Q: What is the target, and how does the starting design sit on it?

A: The target is an IrrE N-terminal-like domain-containing protein from Corynebacterium, possibly one domain of a longer chain. The binder is a minibinder of 85 residues, mostly helical.

Target sequence: MRAITTDPNYWVIKEKLIVLTHEGGEKGRRYPGGIITLRSDLTHINRRCTLMHEIGHHIYGDIPTRDTCRSARQEQRAHKWAVEHLISEQAYRAAERLVGVHPGALAAELEVTTNYIELWRDIYRRVPY

Starting binder sequence: MSEEVKKVFKDPIIKDLFRKILYYMDLYHIRYEAYEESGGDEELKKLVEEAEKKLVKYKKKYVNELAKKAEERGLKIEELYLKNQ

Folding the sequences together gives this model.
């Protein structure tokens, strides 16, 4: 098996996930047993980001909680996981050379949301240099 | 999708297991929403857990049966997992 490291389908196969669609409501849902549903009207970019985000919850074994602080930390951790796996350093640097440094242009080139470009920069560009 | 992959998903055992997965997904979702609206009612929590156990059971059976049918037809299991992408 050759991995495409930023492709959510790698994880779908590795984790034996079932990915289906739903109508209306939130962008993504996660069910027990490794089942994910995605809202049928998502654009390619939103679908890609939403799927990886739900995979992040699966990887961490997040259990739904009514504790808003814990829920917020679960969401933050899942978003961080998704960003780290959707955007490789190599792809990011190549994208900057190709389309410049504007977040909107980078988001389109890397096929992620602009929020995920911002989060990637927070994670990696705080490293000295 | 290949014709051999389509035949796996037309198999009566696969179709029955998938129907059960869909049923218990809907049941889990409805019960979970009721549980949340109640502010954490313990009886509703038990009903959510019942649906969860069934869903996990049938998802495991479904994945195992997919693997069995893939082997019988000389298919790679990843071809079956990507049908929904």
């Amino acid at each position: 098996m050759r991995a495409i490291t930023t492709d959510p389908n790698y994880w779908v196969i590795k984790e034996k996930l079932i990915v289906l669609t739903h109508e209306g409501g939130e962008k993504g849902r996660r069910y027990p047993g490794g089942i994910i549903t995605l809202r049928s009207d998502l654009t390619h970019i939103n679908r890609r980001c939403t799927l990886m985000h739900e995979i992040g919850h699966h990887i961490y074994g997040d259990i739904p909680t009514r504790d808003t602080c814990r829920s917020a930390r679960q969401e933050q951790r899942a978003h961080k996981w998704a960003v780290e796996h959707l955007i490789s350093e190599q792809a990011y640097r190549a994208a900057e050379r190709l389309v410049g440094v504007h977040p909107g242009a980078l988001a389109a080139e890397l096929e992620v949301t602009t929020n995920y470009i911002e989060l990637w920069r927070d994670i990696y560009r705080r490293v000295p240099y | 999708m290949s014709e051999e992959v389509k035949k796996v998903f037309k198999d009566p055992i696969i179709k029955d297991l998938f129907r059960k997965i869909l049923y218990y997904m809907d049941l889990y979702h409805i019960r979970y929403e009721a549980y949340e609206e109640s502010g954490g009612d313990e009886e509703l929590k038990k009903l959510v857990e019942e649906a969860e156990k069934k869903l996990v059971k049938y998802k495991k059976k479904y994945v195992n049966e997919l693997a069995k049918k893939a082997e019988e037809r000389g298919l790679k299991i990843e071809e079956l997992y990507l049908k929904n992408q």

All structures here are modelled, and every binding change is computed by scoring those predicted interfaces, not measured; whether any design really binds is unknown.

In the starting model, three binder helices face the target. On helix 2, Phe18 and Met25 lie against target Leu20, with Met25 also reaching target Tyr31 and Ile35, while Tyr28 covers target Tyr31 and Pro32. On helix 3, Leu55 joins the cluster at target Tyr31 and Ile35, and the Lys59 side chain hydrogen-bonds to the backbone of target Lys16 and Gly33. On helix 4, Glu78, Tyr81 and Leu82 meet target Ile13, and the terminal Gln85 hydrogen-bonds to target Arg47. This design is the first template.

Q: What happens with His29 to Arg and Glu36 to Asp, both on helix 2?

A: This candidate scores above the template and replaces it. His29 only grazes target Arg29 and Tyr31; Arg29 of the binder contacts both firmly and forms a salt bridge with target Glu26, despite the like charge of target Arg29 nearby. Glu36 merely grazes target Arg66, whereas Asp36 forms a salt bridge with it. Better charge pairing probably helps, though the two swaps are not separated.

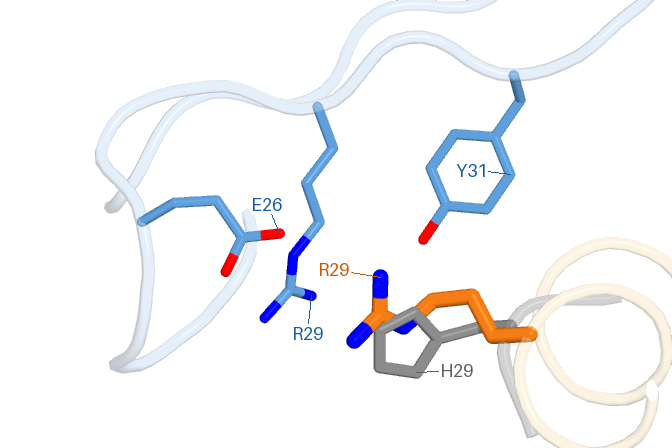
His29 to Arg, old side chain gray and new one orange, with target Glu26, Arg29 and Tyr31 in blue. Throughout, dashed lines are the polar contacts of just the one model drawn; the description keeps to bonds found in a majority of the models.

Q: Next come Leu17 to Ile on helix 2, Glu52 to Ala on helix 3 and Asn84 to Leu on helix 4. How do they fare?

A: Predicted affinity rises, and all three swaps are carried forward. Residue 17 has no steady target contact before or after, and Ala52 still touches target Pro32 as Glu52 did. Asn84 only brushes target Val19, while Leu84 rests against target Ile18. Tyr81 now reaches Ile18 too, and Gln85 adds a hydrogen bond to target Asn9. Greasy Leu84 suits Ile18 and may contribute, but no swap is isolated.

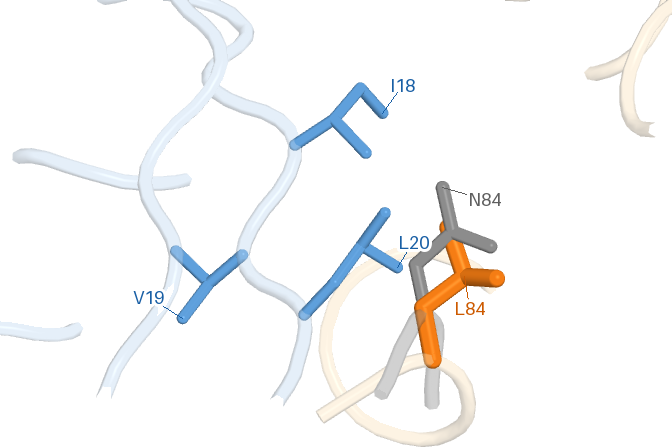
Asn84 to Leu, with target Ile18, Val19 and Leu20.

Q: What do Phe18 to Arg and Arg29 to Phe on helix 2, with Leu82 to Phe on helix 4, do?

A: They are predicted to diminish binding, so the template stays. Arg18 loses Phe18's contact with target Leu20, and Phe29 keeps target Arg29 but gives up Tyr31 and the salt bridge with Glu26. Phe82 still meets target Asn9. Gly39 gains a backbone hydrogen bond to target Arg66, yet Leu55 loses Ile35, Tyr81 loses Ile18 and Gln85 loses its bond to Arg47. Charge facing Leu20 and no charge facing Glu26 both look like poor matches.

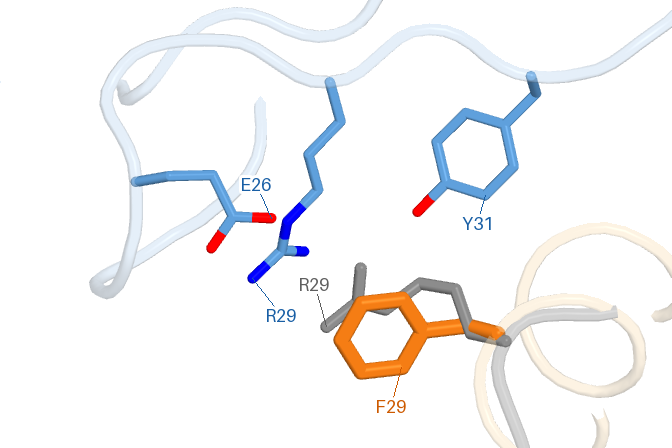
Arg29 to Phe, with target Glu26, Arg29 and Tyr31.

Q: What if Ile21 becomes Met and Met25 becomes Phe on helix 2, while Ala52 becomes Leu on helix 3?

A: The result is far inferior by the score, and the template is kept. On paper the new side chains do well: Met21 reaches target Ile18, Phe25 keeps Leu20, Tyr31 and Ile35 and adds Thr37, and Leu52 stays on Pro32. Elsewhere, Tyr28 loses target Tyr31 and Arg29 loses its salt bridge with Glu26. The added bulk may disturb these neighbors, but which swap is to blame is unclear.

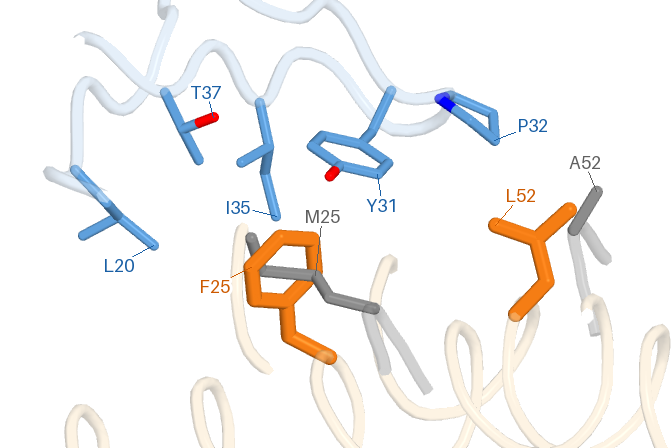
Met25 to Phe and Ala52 to Leu, with target Leu20, Tyr31, Pro32, Ile35 and Thr37.

Q: How about Ala52 to Arg on helix 3 with Tyr81 to Ser on helix 4?

A: Predicted affinity falls sharply; the template is unchanged. Arg52 still touches target Pro32. Tyr81 covers target Lys16 and Ile18, but Ser81 only grazes Ile13, and Tyr35 loses target Arg66. Small, polar Ser probably cannot replace the broad surface of Tyr, although Arg52 may share the blame.

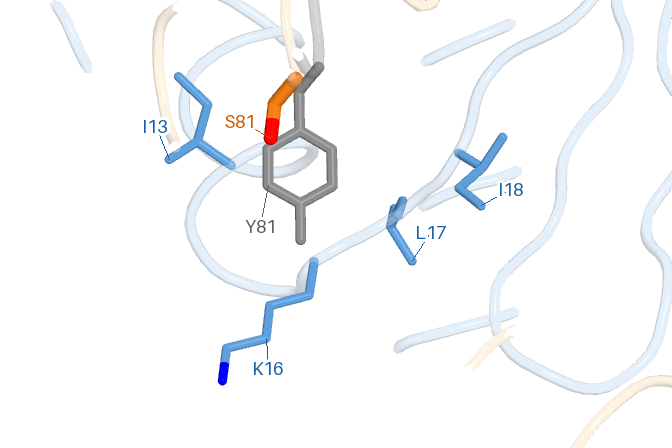
Tyr81 to Ser, with target Ile13, Lys16, Leu17 and Ile18.

Q: What follows from Ile21 to Trp and Tyr28 to Gln on helix 2, plus Leu84 to Gly on helix 4?

A: This candidate scores far below the template, which remains in place. The model finds no placement it trusts, so there are no new contacts to read. In the template, Tyr28 covers target Tyr31 and Pro32, Leu84 meets Ile18, and Ile21 only skims Ile35. Gln and Gly offer less nonpolar surface, a possible reason for the fall, but the three effects cannot be separated.

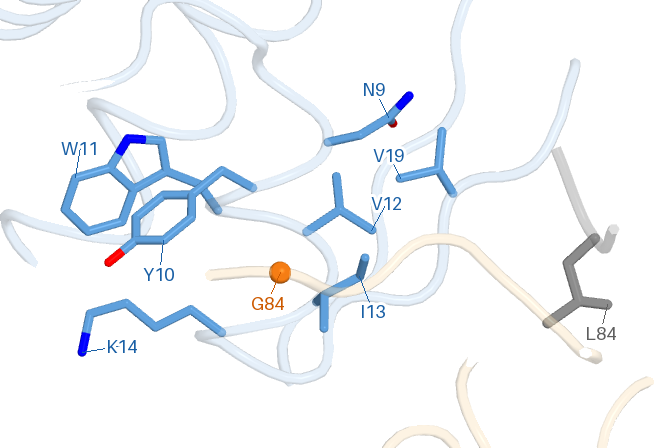
Leu84 to Gly, the variant laid onto the earlier design's pose, with target residues Asn9 to Lys14 and Val19.

Q: Do Phe18 to Trp and Arg29 to Trp on helix 2, with Glu78 to Leu on helix 4, change the picture?

A: They are predicted to impair binding, and the template holds. Trp18 keeps target Leu20 and adds Ile18; Trp29 touches Glu26, Arg29 and Tyr31 but has no charge to pair with Glu26; Leu78 stays on Ile13. Meanwhile Lys59 loses target Gly33, Tyr81 loses Ile18 and Leu82 loses Asn9. The missing salt bridge is a likely cost, though not an isolated one.

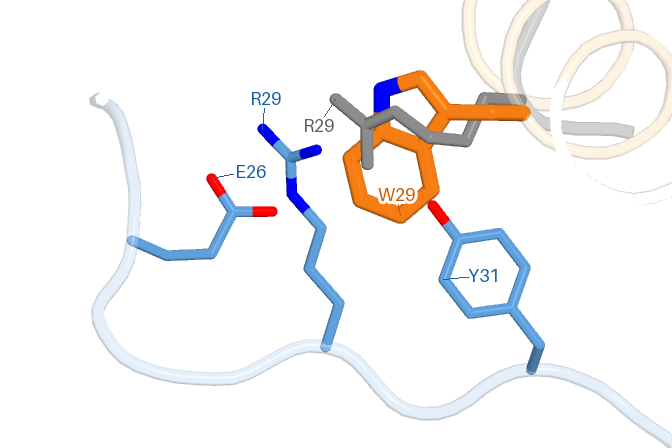
Arg29 to Trp, with target Glu26, Arg29 and Tyr31.

Q: On helix 3, what do Ala52 to Ile and Leu55 to Ser bring?

A: A large drop in predicted affinity, leaving the template as it was. Ile52 still lies on target Pro32, but Ser55 abandons Tyr31 and Ile35 and only skims Pro32. Lys59 picks up Gly34, while Tyr35 loses Arg66. Trading greasy Leu for small, polar Ser probably weakens the center of the interface.

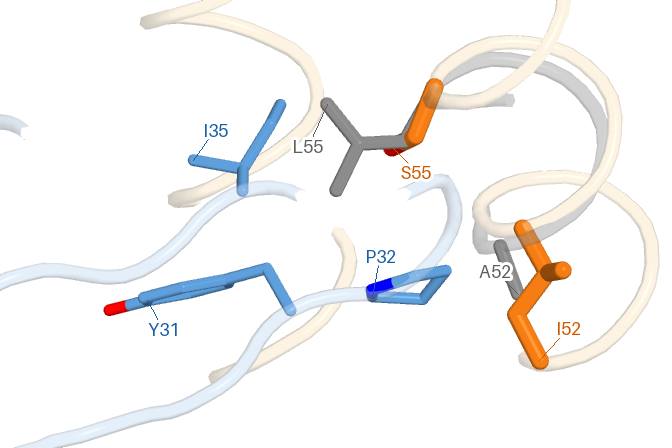
Leu55 to Ser and Ala52 to Ile, with target Tyr31, Pro32 and Ile35.

Q: Helix 2 now takes Met25 to Glu and Arg29 to Phe. With what effect?

A: The candidate is far inferior by the score and is not adopted. The whole binder settles in a different pose, where Glu25 forms a salt bridge with target Lys16 and Phe29 lies against Tyr10, Ile13 and Lys14. Met25's contacts with Leu20, Tyr31 and Ile35 are gone, as is Arg29's salt bridge with Glu26. An acid probably fits poorly among those mostly nonpolar neighbors.

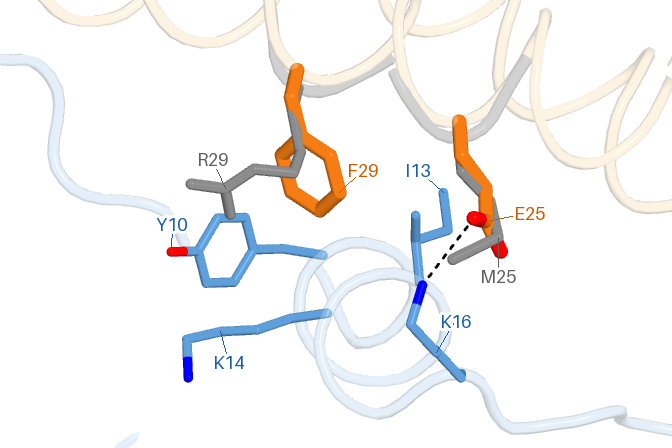
Arg29 to Phe and Met25 to Glu, the old binder laid onto the new pose, with target Tyr10, Ile13, Lys14 and Lys16.

Q: And Ile21 to Leu on helix 2 with Leu55 to Phe on helix 3?

A: Together they are predicted to diminish binding, so the template carries on. Leu21 grazes target Ile35 just as Ile21 did. Phe55 keeps Tyr31 and Ile35 and adds Pro32, but Ala52 and Val56 both lose Pro32, and Lys59 loses Gly33. Gly39 gains a backbone hydrogen bond to Arg66. The larger Phe may crowd its neighbors off the proline.

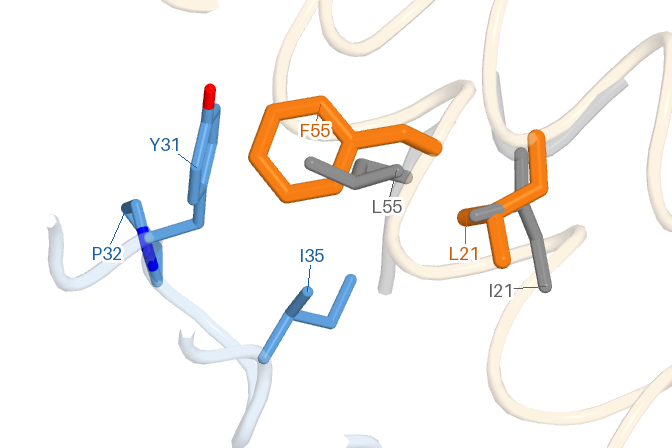
Leu55 to Phe and Ile21 to Leu, with target Tyr31, Pro32 and Ile35.

Q: What is the outcome of Arg29 to His on helix 2 and Gln85 to Asn at the C-terminal end?

A: It scores below the template, which stays. His29 keeps only target Arg29, losing Tyr31 and the Glu26 salt bridge. Gln85 bonds to target Asn9 and Arg47; the shorter Asn85 instead hydrogen-bonds to the backbone of Val19, which it still touches. Tyr81 also loses Ile18. Weaker pairing with Glu26 and Asn's shorter reach are both plausible causes.

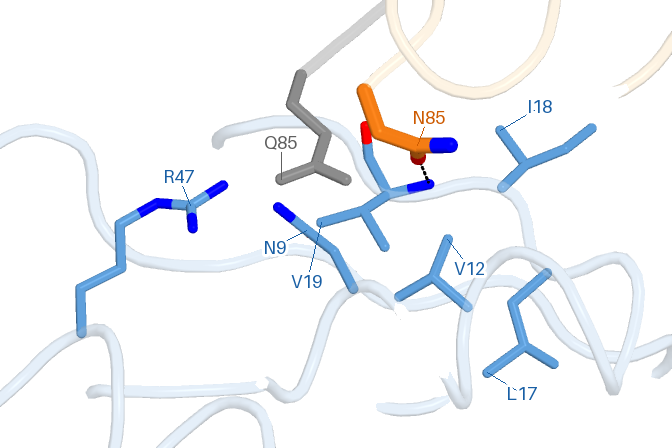
Gln85 to Asn, with target Asn9, Val12, Leu17, Ile18, Val19 and Arg47.

Q: Can the binder take Ala52 to Lys and Leu55 to Glu on helix 3, plus Gln85 to Met at the end?

A: Binding is predicted to be badly impaired, and the template is retained. No reliable placement emerges, so the new contacts are unknown. What is at stake is Ala52 on target Pro32, Leu55 on Tyr31 and Ile35, and Gln85's hydrogen bonds to Asn9 and Arg47. A charge in place of Leu55 is a reasonable suspect, but only a suspect.

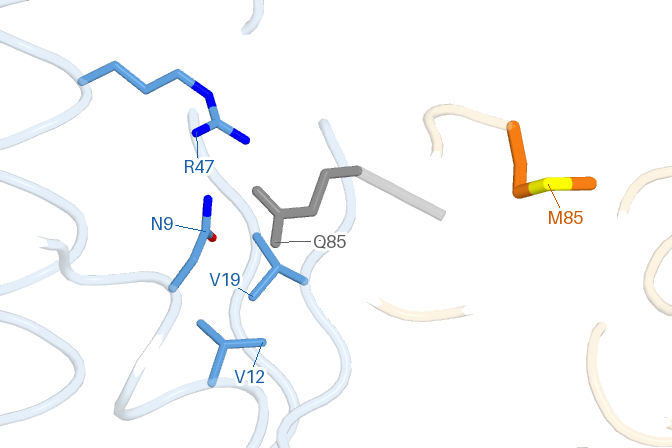
Gln85 to Met, the variant laid onto the earlier design's pose, with target Asn9, Val12, Val19 and Arg47.

Q: What about Tyr28 to Phe and Asp36 to Ala, both on helix 2?

A: Predicted affinity falls, and neither swap is kept. Phe28 holds on to target Tyr31 and Pro32. Ala36, however, has no steady contact, where Asp36 has a salt bridge and a backbone hydrogen bond to Arg66. Tyr32 loses Pro64, Tyr35 loses Arg66 and Tyr81 loses Ile18. Removing the acid opposite Arg66 is the likelier cost, though Phe28 is not cleared.

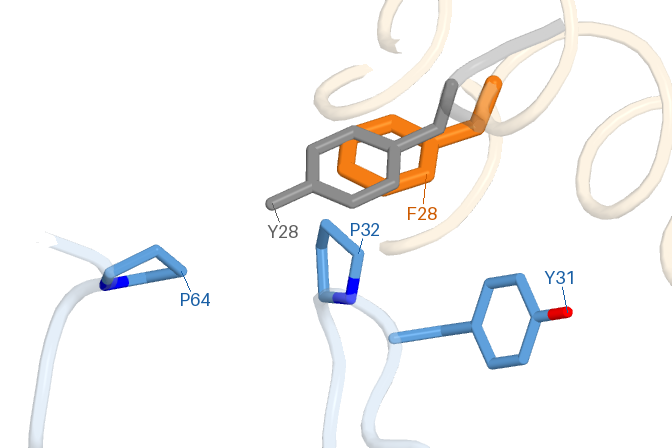
Tyr28 to Phe, with target Tyr31, Pro32 and Pro64.

Q: How do Arg29 to His and Asp36 to Glu on helix 2 combine with Lys59 to Arg on helix 3?

A: Poorly: the trio scores far below the template, which is unchanged. His29 again keeps only target Arg29. Glu36 retains the salt bridge with Arg66 but not the backbone hydrogen bond. Arg59 reproduces every listed contact of Lys59, including the hydrogen bonds to the backbone of Lys16 and Gly33. Tyr81 loses Ile18. These contacts do not explain so large a fall.

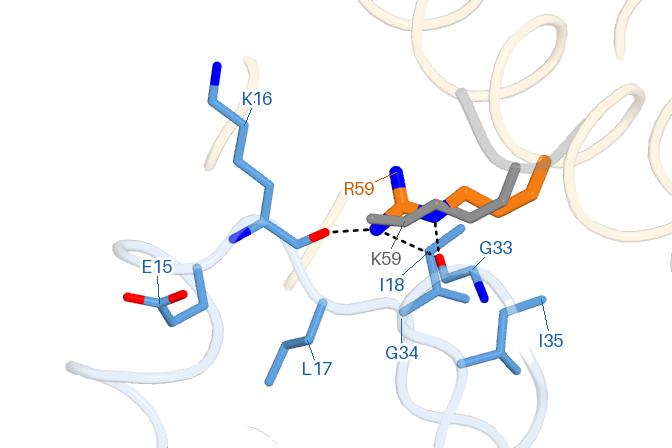
Lys59 to Arg, with target Glu15, Lys16, Leu17, Ile18, Gly33, Gly34 and Ile35.

Q: Does Gly40 to Asp, in the loop after helix 2, pair well with Tyr81 to Met on helix 4?

A: By the score it is level with the template, which is kept. Gly40 only grazes target Arg66, while Asp40 forms a salt bridge with it. Met81 keeps Lys16 but loses Ile18, and Tyr32 and Tyr35 lose Pro64 and Arg66. The new charge pair may offset those losses.

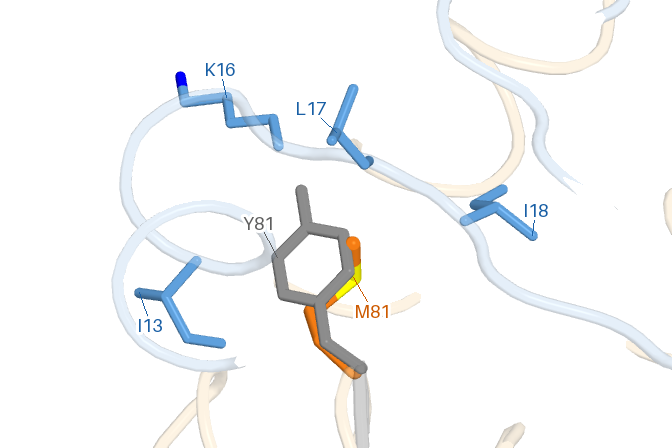
Tyr81 to Met, with target Ile13, Lys16, Leu17 and Ile18.

Q: What if Phe18 becomes Arg and Arg29 becomes His on helix 2, and Ala52 becomes Phe on helix 3?

A: The candidate is predicted to diminish binding strongly, so the template survives. Arg18 and His29 both lack steady target contact, giving up Leu20 at one position and Glu26, Arg29 and Tyr31 at the other. Phe52 stays on Pro32, but Val56 loses it, and Tyr81 loses Ile18. Lost nonpolar contact and lost charge pairing probably both count.

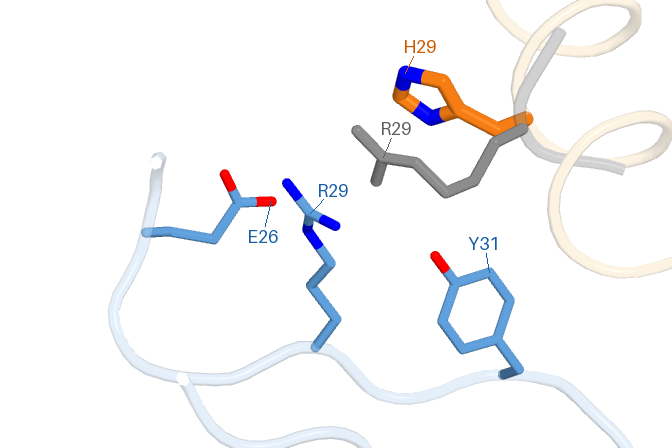
Arg29 to His, with target Glu26, Arg29 and Tyr31.

Q: Is there any effect from Asp36 to Glu on helix 2 and Ile77 to Val on helix 4?

A: Practically none: the pair scores about the same, and the template is not replaced. Glu36 keeps the salt bridge with target Arg66 while dropping the backbone hydrogen bond. Residue 77 has no steady target contact either way. The shared negative charge at 36 probably matters more than its exact length.

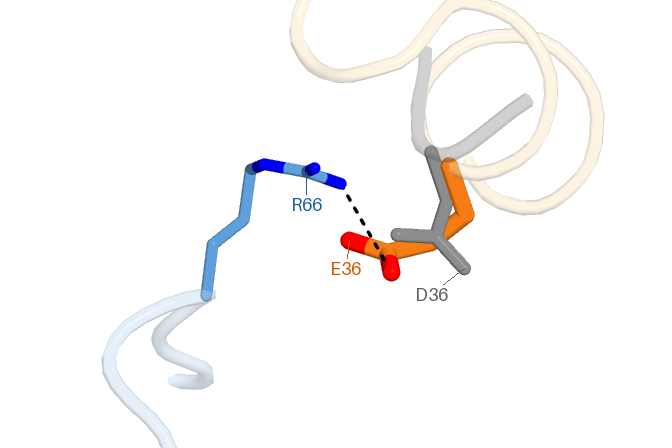
Asp36 to Glu, with target Arg66.

Q: What becomes of Met25 to Glu on helix 2 with Lys59 to Arg on helix 3?

A: Predicted affinity falls heavily, and the template remains. The model reaches no dependable placement. The template's Met25 contacts with Leu20, Tyr31 and Ile35, and Lys59's hydrogen bonds to the backbone of Lys16 and Gly33, can no longer be counted on. Charge in Met25's mostly greasy surroundings is a likely problem; Arg59's share is unknown.

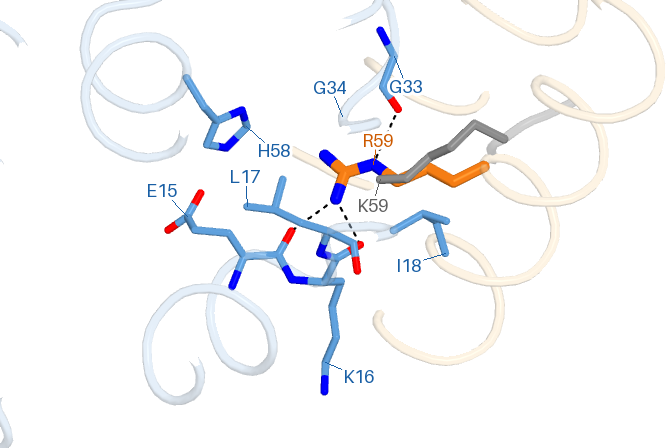
Lys59 to Arg, with target Glu15, Lys16, Leu17, Ile18, Gly33, Gly34 and His58.

Q: Finally, what do Asp36 to Thr on helix 2, Ala52 to Val on helix 3 and Leu82 to Ala on helix 4 do?

A: They are inferior by the score, so the template stands. Thr36 loses both links to target Arg66, and Ala82 loses Asn9. Val52 still touches Pro32. Tyr35 loses Arg66, Tyr81 loses Ile18 and Gln85 loses Val19. Uncharged Thr cannot form a salt bridge with Arg66, a probable part of the cost.

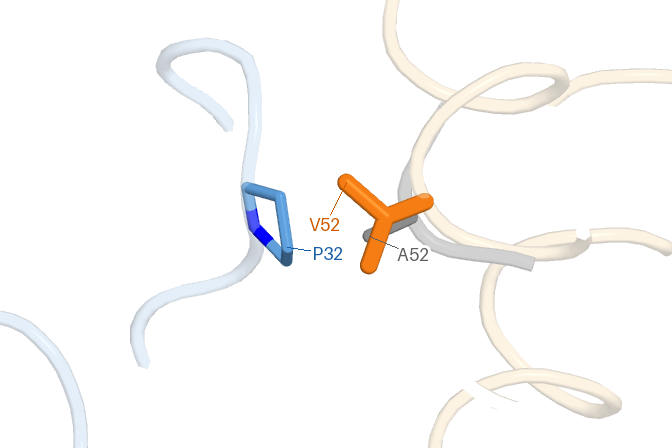
Ala52 to Val, with target Pro32.

Q: Which design is best overall?

A: It is the one with Leu17 to Ile, His29 to Arg, Glu36 to Asp, Glu52 to Ala and Asn84 to Leu, predicted to bind far better than the start.

Best binder sequence: MSEEVKKVFKDPIIKDIFRKILYYMDLYRIRYEAYDESGGDEELKKLVEEAAKKLVKYKKKYVNELAKKAEERGLKIEELYLKLQ

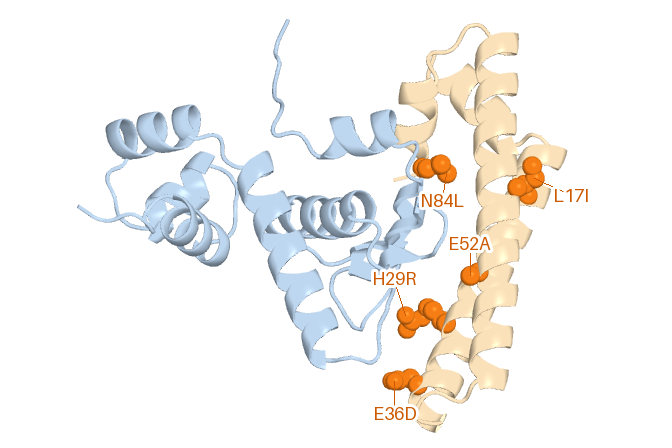
The whole final complex, target pale blue and binder pale orange, with side chains that differ from the start as orange spheres.

Q: What does this target want from a binder?

A: The predictions favor a nonpolar core flanked by matched charges. Phe18, Met25 and Leu55 serve target Leu20, Tyr31 and Ile35; polar or charged replacements there all sit in losing candidates, and so do the larger aromatics tried, so size seems to matter too. Tyr28 also belongs to this patch.

At 29, Arg suits target Glu26, and His, Phe and Trp appear only in losing combinations. At 36, an acid suits Arg66: Asp and Glu look nearly equal, while Ala and Thr accompany losses. At 59, Lys is the safer choice, since both candidates with Arg fall far, for reasons the contacts leave open.

Position 52 is best kept small, as Ala: larger side chains usually still touch Pro32, yet none comes with a gain. On helix 4, Leu84 fits Ile18, and position 81 wants a sizeable side chain, with Met tolerated and Ser not favored. Gln85 is worth keeping for Asn9 and Arg47. Because most swaps are tested together, these are leanings, not proofs.